# Fitting an antibody to a bacterial oxidoreductase

The surface this antibody covers is rich in positive charge, with arginines and a lysine projecting from a helix and nearby loops, alongside small polar residues. It belongs to a bacterial TIGR03618 family F420-dependent PPOX class oxidoreductase.

Target sequence: MTDPVDTKAKLEAFLAEPRLGTLITRRRDGTPVGVPVWFEWTGTSVEMFASRTSAKVRRVRKNPAASLVVANHIGEYEAWVSFEGAVTVSDQGGIELANRLASRYWDLSDPRNRKELDSWERNPEAFCLLKLTPHRIRTG

Starting antibody Fv: VH: QITLKESGPTLVKPTQTLTLTCTVSGFSLTDEAVNWIRQPPGKALEWLGVIYEDGLKFYNAAFMSRLTITKDNSKNQVVLTMNNMDPVDTATYYCARVDDDLSTYAFAYWGQGTLVTVSS VL: DIQMTQSPSSLSASVGDRVTITCKASQDISSELAWYQQKPGKAPKLLIYDASTRATGVPDRFSGSGYGTDFTFTISSLQPEDIATYFCQQGAGMPLTFGQGTKLEIK

Structure prediction before any mutation:
Amino acid sequence: MTDPVDTKAKLEAFLAEPRLGTLITRRRDGTPVGVPVWFEWTGTSVEMFASRTSAKVRRVRKNPAASLVVANHIGEYEAWVSFEGAVTVSDQGGIELANRLASRYWDLSDPRNRKELDSWERNPEAFCLLKLTPHRIRTG
Amino acid sequence: QITLKESGPTLVKPTQTLTLTCTVSGFSLTDEAVNWIRQPPGKALEWLGVIYEDGLKFYNAAFMSRLTITKDNSKNQVVLTMNNMDPVDTATYYCARVDDDLSTYAFAYWGQGTLVTVSS
Amino acid sequence: DIQMTQSPSSLSASVGDRVTITCKASQDISSELAWYQQKPGKAPKLLIYDASTRATGVPDRFSGSGYGTDFTFTISSLQPEDIATYFCQQGAGMPLTFGQGTKLEIK
Repeated sequence: MTDPVDTKAKLEAFLAEPRLGTLITRRRDGTPVGVPVWFEWTGTSVEMFASRTSAKVRRVRKNPAASLVVANHIGEYEAWVSFEGAVTVSDQGGIELANRLASRYWDLSDPRNRKELDSWERNPEAFCLLKLTPHRIRTG
Repeated sequence: QITLKESGPTLVKPTQTLTLTCTVSGFSLTDEAVNWIRQPPGKALEWLGVIYEDGLKFYNAAFMSRLTITKDNSKNQVVLTMNNMDPVDTATYYCARVDDDLSTYAFAYWGQGTLVTVSS
Repeated sequence: DIQMTQSPSSLSASVGDRVTITCKASQDISSELAWYQQKPGKAPKLLIYDASTRATGVPDRFSGSGYGTDFTFTISSLQPEDIATYFCQQGAGMPLTFGQGTKLEIK
């Protein structure tokens, strides 16, 4: 049984850099589907944003069980974390998170990235907030 | 067999409230969202809104001031209510649902549609 | 809202002809595009989703292509039963929006 302080500090150090996560959800028939996502660890939950029409949102509305796996980049010391839990979908907060994560994951001085973020801001109601509340966190 | 069927009045007077019922079979409303879409004669389809499995709703902003979508899971019914009808609201009204296995939000299942005429 | 501009509005062709219909989105929708066939008095029938994937049971003479904003629907060899209106729909954002349609007639 890991010491919660040690796990929290180690996790926050690993996630200090922006990393891609692999969100694993399930189809109705149980088939696992993995997709790359941007995310923010809040200290208690994993927050993600997505379009309301996306397949990953439709999957979690039907089956909220999910996990998110985050691994080191090639060339870094080996490390990973897996968040296992349930995802909720909220109609509020998606565009706000999208803005925060775009600032974190993209170079917004690149006009291609700026143009894409501007297009999201023109249709902010297209986005929803996904919140994974983990019942188990695994590290390696 | 997945089916959807619209029912309700075919003639409505201006300013009246339209109520249409979509009766579904072959799936549970706790498992699938249902969308309402209309088609004015000779014109493009217009998406009106969706009611989700858990009862949350999302409406097209162009209609949201007069549109309500509700459902009764035990009766397999989704109900569209549209206030203050006008002759421009004359259209065939459809209920429809996506297929979860499709990567695109696309309507694989449609009701037969019901034509609603709003007399001037 | 994402606007879908479809052309042509009507088209007349002979049996056996190759028919092409285009659809343009007002913003990038990646591959989130569907094509429908609608015969008079009937509900639309889904033919193509994800820009290029045929729905189950759809004959292989129907195809779609495109990415981003410019999309094409093709009937490789027109058959008499293909008389209908064809239209696109974007699935990238709500409200979902539809092209105004192309009425296809046989000469």

Numbering is sequential along each chain. Antibody residues are labelled heavy or light, and all others belong to the target. Every structure and binding effect described here is computed rather than measured.

At the start, heavy Glu32 and heavy Asp100 form salt bridges with Arg28 and Lys62. Heavy CDR3 gathers around Arg58, while the light CDR3 backbone hydrogen bonds to Ser51 and Thr53. Each step mutates the incumbent, the best design so far.

1. With heavy L56S, the complex is predicted to be far tighter than at the start, and this variant becomes the incumbent. Both leucine and serine at this CDR2 position only graze Arg61. A small polar group may suit the charged surroundings better, but the contacts do not explain so large a gain.

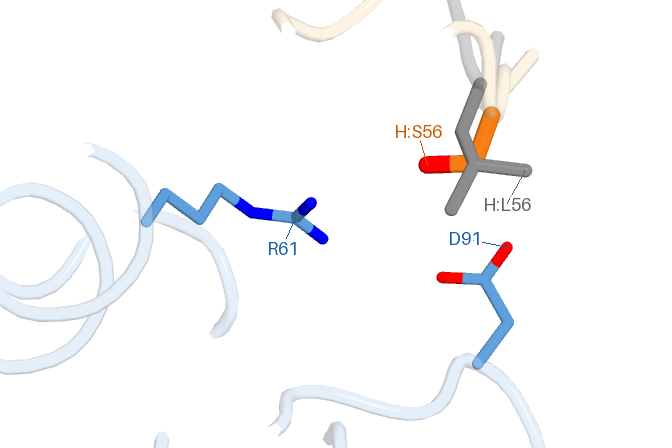
Heavy L56S near Arg61 and Asp91, with the old side chain in gray, the new one in orange and target residues in blue. Only one of the repeated predictions is pictured each time, with dashes for its possible hydrogen bonds; the description keeps to bonds found in a majority of the models.

2. The heavy E32R, K57R and V98T variant shows far poorer predicted binding and is dropped. It cannot be placed reliably on the target. Heavy Lys57 and Val98 had only marginal contacts, whereas heavy Glu32 paired with Arg28 and Lys62, so the charge reversal is the likeliest cause, though it is not tested alone.

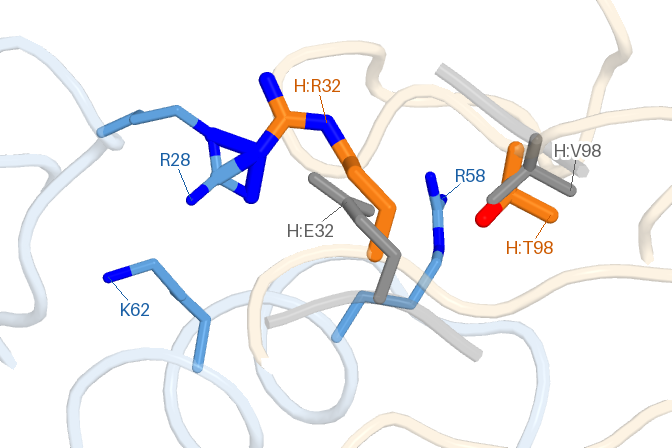
Heavy E32R and V98T with Arg28, Arg58 and Lys62.

3. Bearing heavy Y105I, the antibody is expected to bind much less strongly, so the incumbent stays. Isoleucine in this CDR3 position still rests against Thr53 and Arg58, but two hydrogen bonds from the light CDR3 backbone to Ser51 and Thr53 disappear. The broad tyrosine ring may help seat both chains.

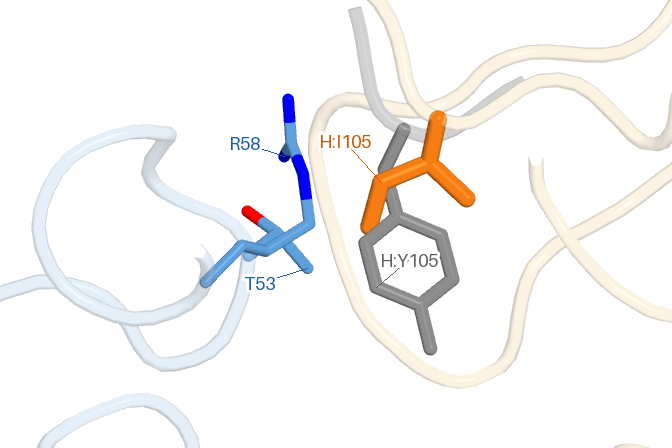
Heavy Y105I beside Thr53 and Arg58.

4. The computed affinity of heavy D99Q comes out behind the incumbent's, and the mutation is discarded. The aspartate only brushes Arg58, and glutamine makes no lasting contact. Next door, however, heavy Asp100 loses its salt bridge and packing with Lys62. Although other contacts form, this suggests that heavy Asp99 supports the loop's shape or charge.

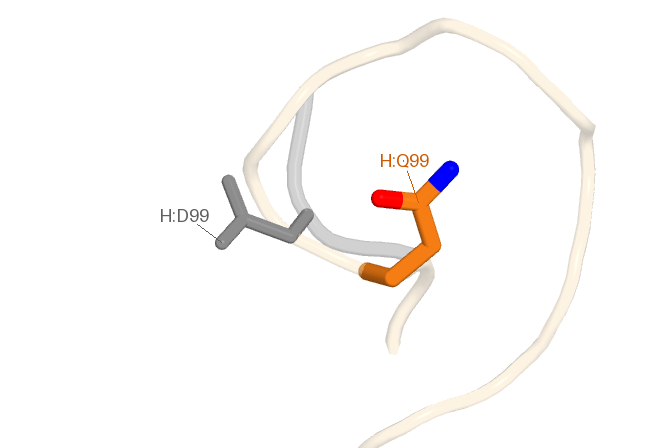
Heavy D99Q, with no target residue near enough to draw.

5. With heavy D54E plus light A92Q and G93Y, the modelled complex is tighter, making this the new incumbent. The longer heavy Glu54 reaches Arg61 for a salt bridge, and light Gln92 keeps the backbone bonds to Ser51 and Thr53. Where glycine offered almost nothing, light Tyr93 lies against Asn123, Ala126 and Phe127. Light Gln27 also gains a hydrogen bond to Asn123. This step alone cannot divide the credit.

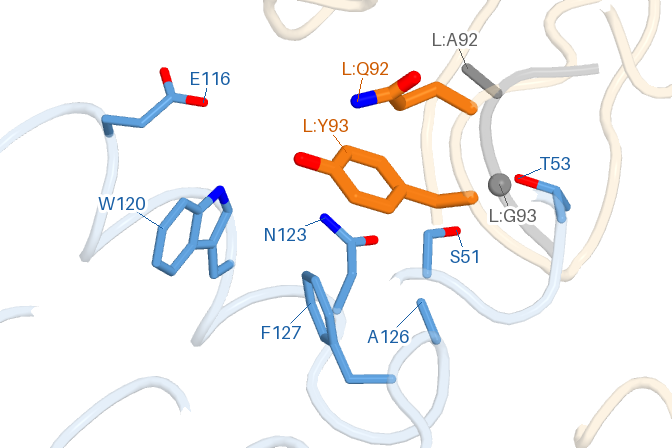
Light G93Y and A92Q among Ser51, Thr53, Asn123, Ala126 and Phe127.

6. The variant combining heavy S56I with light T53N and Y93G shows much poorer computed binding and is set aside. No dependable bound structure emerges. Light Thr53 had no stable contact, so suspicion falls on losing the light Tyr93 ring and returning a greasy side chain to heavy position 56.

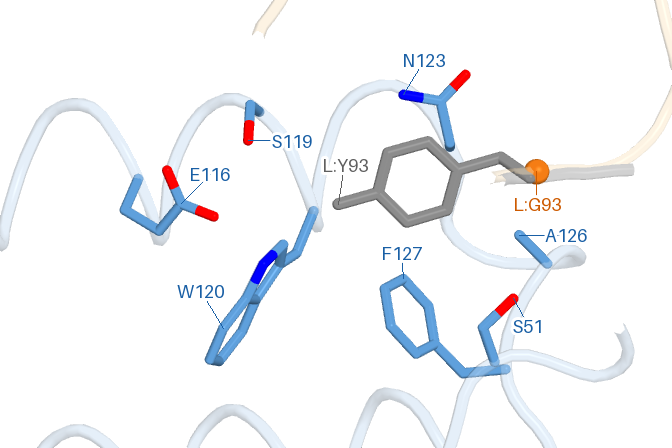
Light Y93G, laid onto the earlier design's pose, near Asn123, Ala126 and Phe127.

7. Carrying heavy Y52L, E53G and S103P, the antibody is predicted to bind about as strongly as before, and the incumbent stands. Leucine takes over the packing against Arg61, glycine gives up a salt bridge to Lys62, and proline loses a backbone bond to Arg58. New backbone bonds, from heavy Asp100 to Arg58 and light Met94 to Asn123, may compensate.

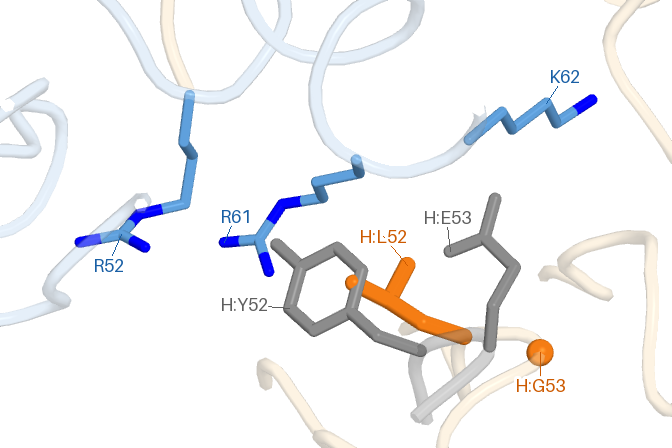
Heavy Y52L and E53G with Arg52, Arg61 and Lys62.

8. For light Y93S, predicted affinity falls behind the incumbent's, so tyrosine stays. Serine merely skims Asn123 and Ala126 and does not reach Phe127. This single mutation isolates the position and suggests that the ring supplies packing that a small hydroxyl side chain cannot.

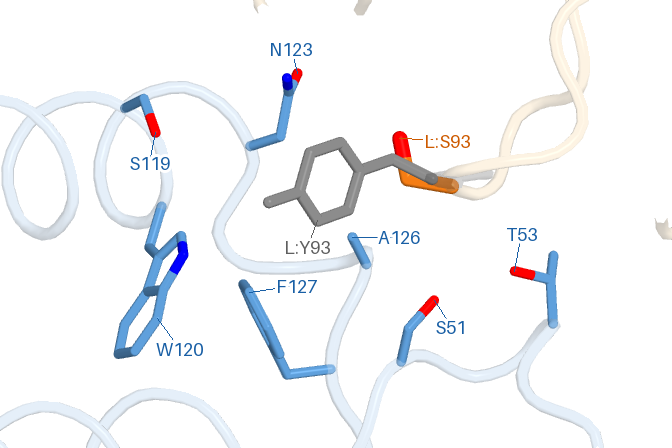
Light Y93S near Ser51, Asn123, Ala126 and Phe127.

9. With heavy T104Y and light Y93I, the modelled complex is far looser, and neither is kept. Heavy position 104 hardly meets Arg58 with either side chain. Light Ile93 contacts Asn123 and Ala126 but misses Phe127, while heavy Phe58 and Asp100 also lose some packing. Isoleucine may be a poor substitute for a flat ring, though either mutation could contribute.

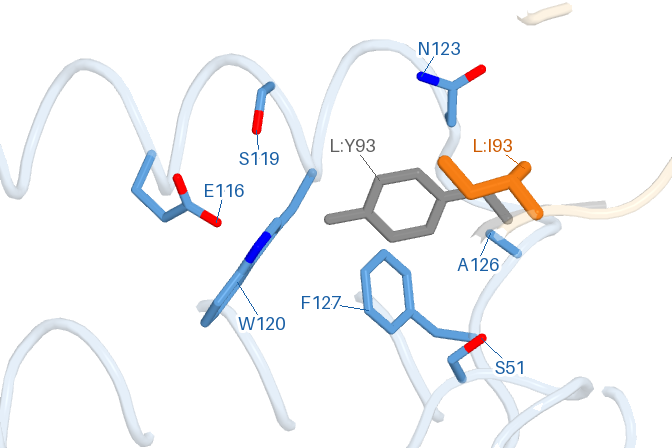
Light Y93I near Asn123, Ala126 and Phe127.

10. The heavy V98Y variant shows far weaker predicted binding and is rejected. Tyrosine presses against Arg58, which valine scarcely reached, but heavy Ser103 loses its backbone bond to that arginine and light Tyr93 loses its packing with Phe127. Extra bulk at the base of heavy CDR3 seems to disturb the wider fit.

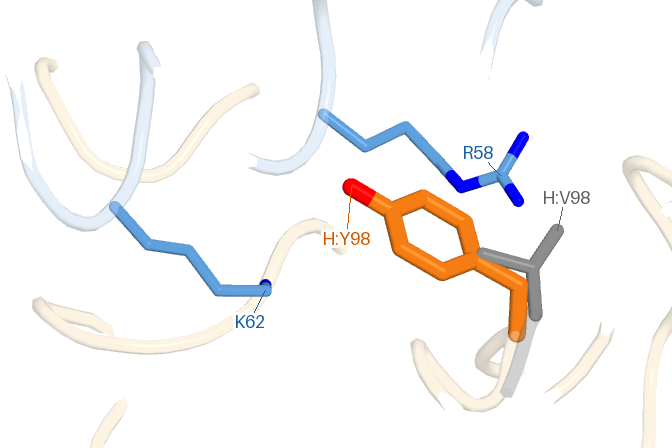
Heavy V98Y beside Arg58 and Lys62.

11. Bearing heavy F58K and Y105L, the antibody is expected to bind far less strongly, leaving the incumbent in place. Heavy Phe58 lay against Arg52 and Glu125. Lysine forms a salt bridge with the glutamate but brings positive charge close to the arginine. Heavy Leu105 still contacts Thr53 and Arg58, as isoleucine did in step 3, so repulsion and the missing rings are both plausible causes.

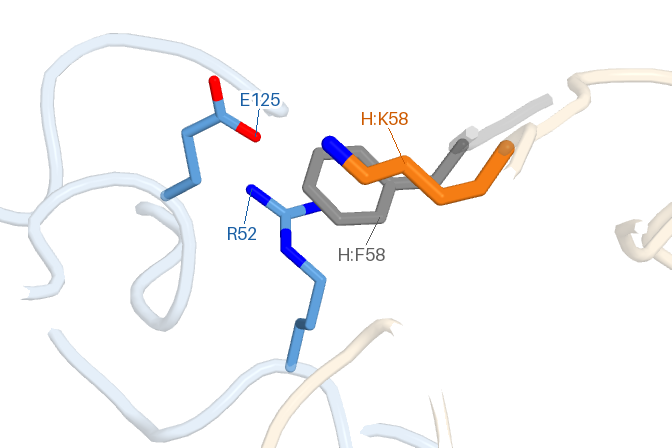
Heavy F58K with Arg52 and Glu125.

12. The computed affinity of light Q27L comes out roughly even, and the mutation is not adopted. This CDR1 residue trades its hydrogen bond to Asn123 for glancing contact with Ser119 and Arg122, which suggests that the bond is worth little.

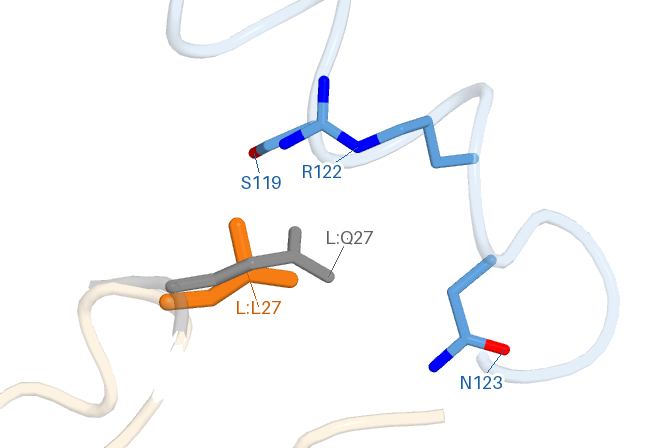
Light Q27L near Ser119, Arg122 and Asn123.

13. With heavy F58E and light Y93H, the complex is predicted to be much looser, and both are dropped. Glutamate makes a salt bridge with Arg52 but gives up phenylalanine's packing, while histidine packs only against Ala126. The added charge pair apparently cannot replace what the two larger rings provided.

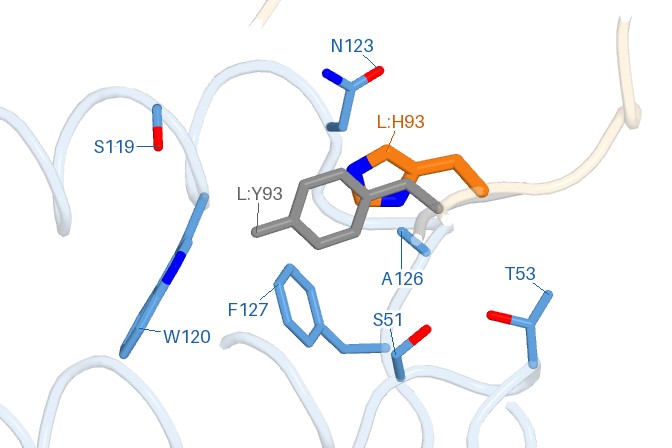
Light Y93H near Asn123, Ala126 and Phe127.

14. The variant with heavy D31G and light M94F shows better predicted binding and becomes the incumbent. The backbone at heavy position 31, in CDR1, now bonds to Arg28 instead of Lys62. Light Phe94 keeps methionine's packing against Arg52 and Thr53 and adds a backbone bond to Asn123, which light Gln27 releases. A ring may sit well against arginine's flat end, but neither mutation is tested alone.

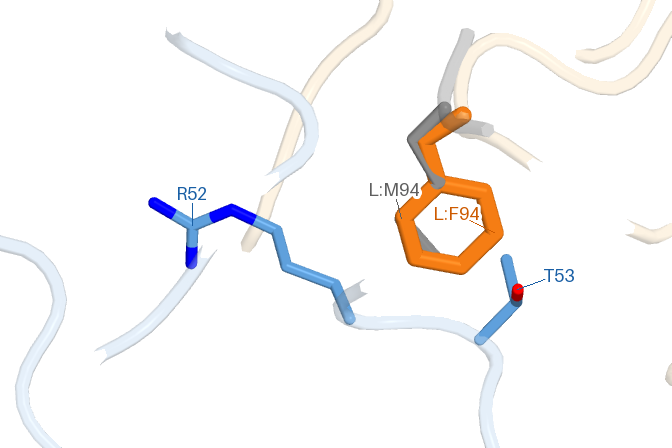
Light M94F beside Arg52 and Thr53.

This last incumbent is the best design overall, carrying heavy D31G, D54E and L56S with light A92Q, G93Y and M94F. Its interface is modelled with confidence, and it is predicted to bind far better than the start.

Final sequence: VH: QITLKESGPTLVKPTQTLTLTCTVSGFSLTGEAVNWIRQPPGKALEWLGVIYEEGSKFYNAAFMSRLTITKDNSKNQVVLTMNNMDPVDTATYYCARVDDDLSTYAFAYWGQGTLVTVSS VL: DIQMTQSPSSLSASVGDRVTITCKASQDISSELAWYQQKPGKAPKLLIYDASTRATGVPDRFSGSGYGTDFTFTISSLQPEDIATYFCQQGQYFPLTFGQGTKLEIK

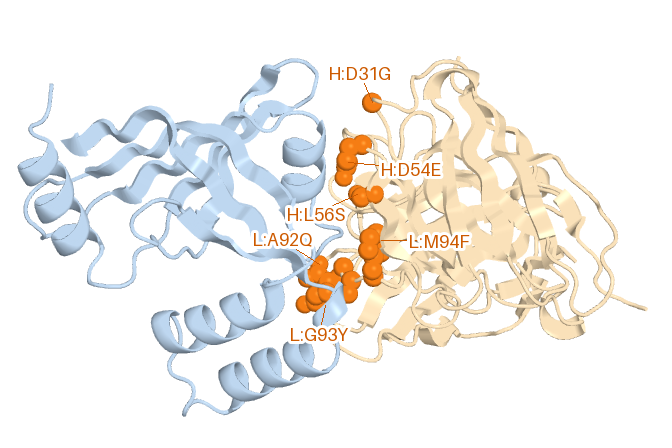
The final complex, with the target in pale blue, the antibody in pale orange and side chains that differ from the start as orange spheres.

For this target, the predictions favor acids facing the basic patch: heavy Glu32 and Asp100 at Arg28 and Lys62, and heavy Glu54 at Arg61, with heavy Asp99 in support. They also favor aromatic packing. The clearest cases are heavy Tyr105 against Thr53 and Arg58, and light Tyr93 against Ala126 and Phe127. Heavy Phe58 and light Phe94 fit that pattern around Arg52, though the evidence for them comes from combined mutations.

Heavy position 56 fares better with a small, polar serine, and both CDR3 backbones should keep their hydrogen bonds to Ser51, Thr53 and Arg58. The changes to avoid are positive charge facing the basic residues, a bulky ring at heavy position 98, and smaller or aliphatic replacements for heavy Tyr105 and light Tyr93.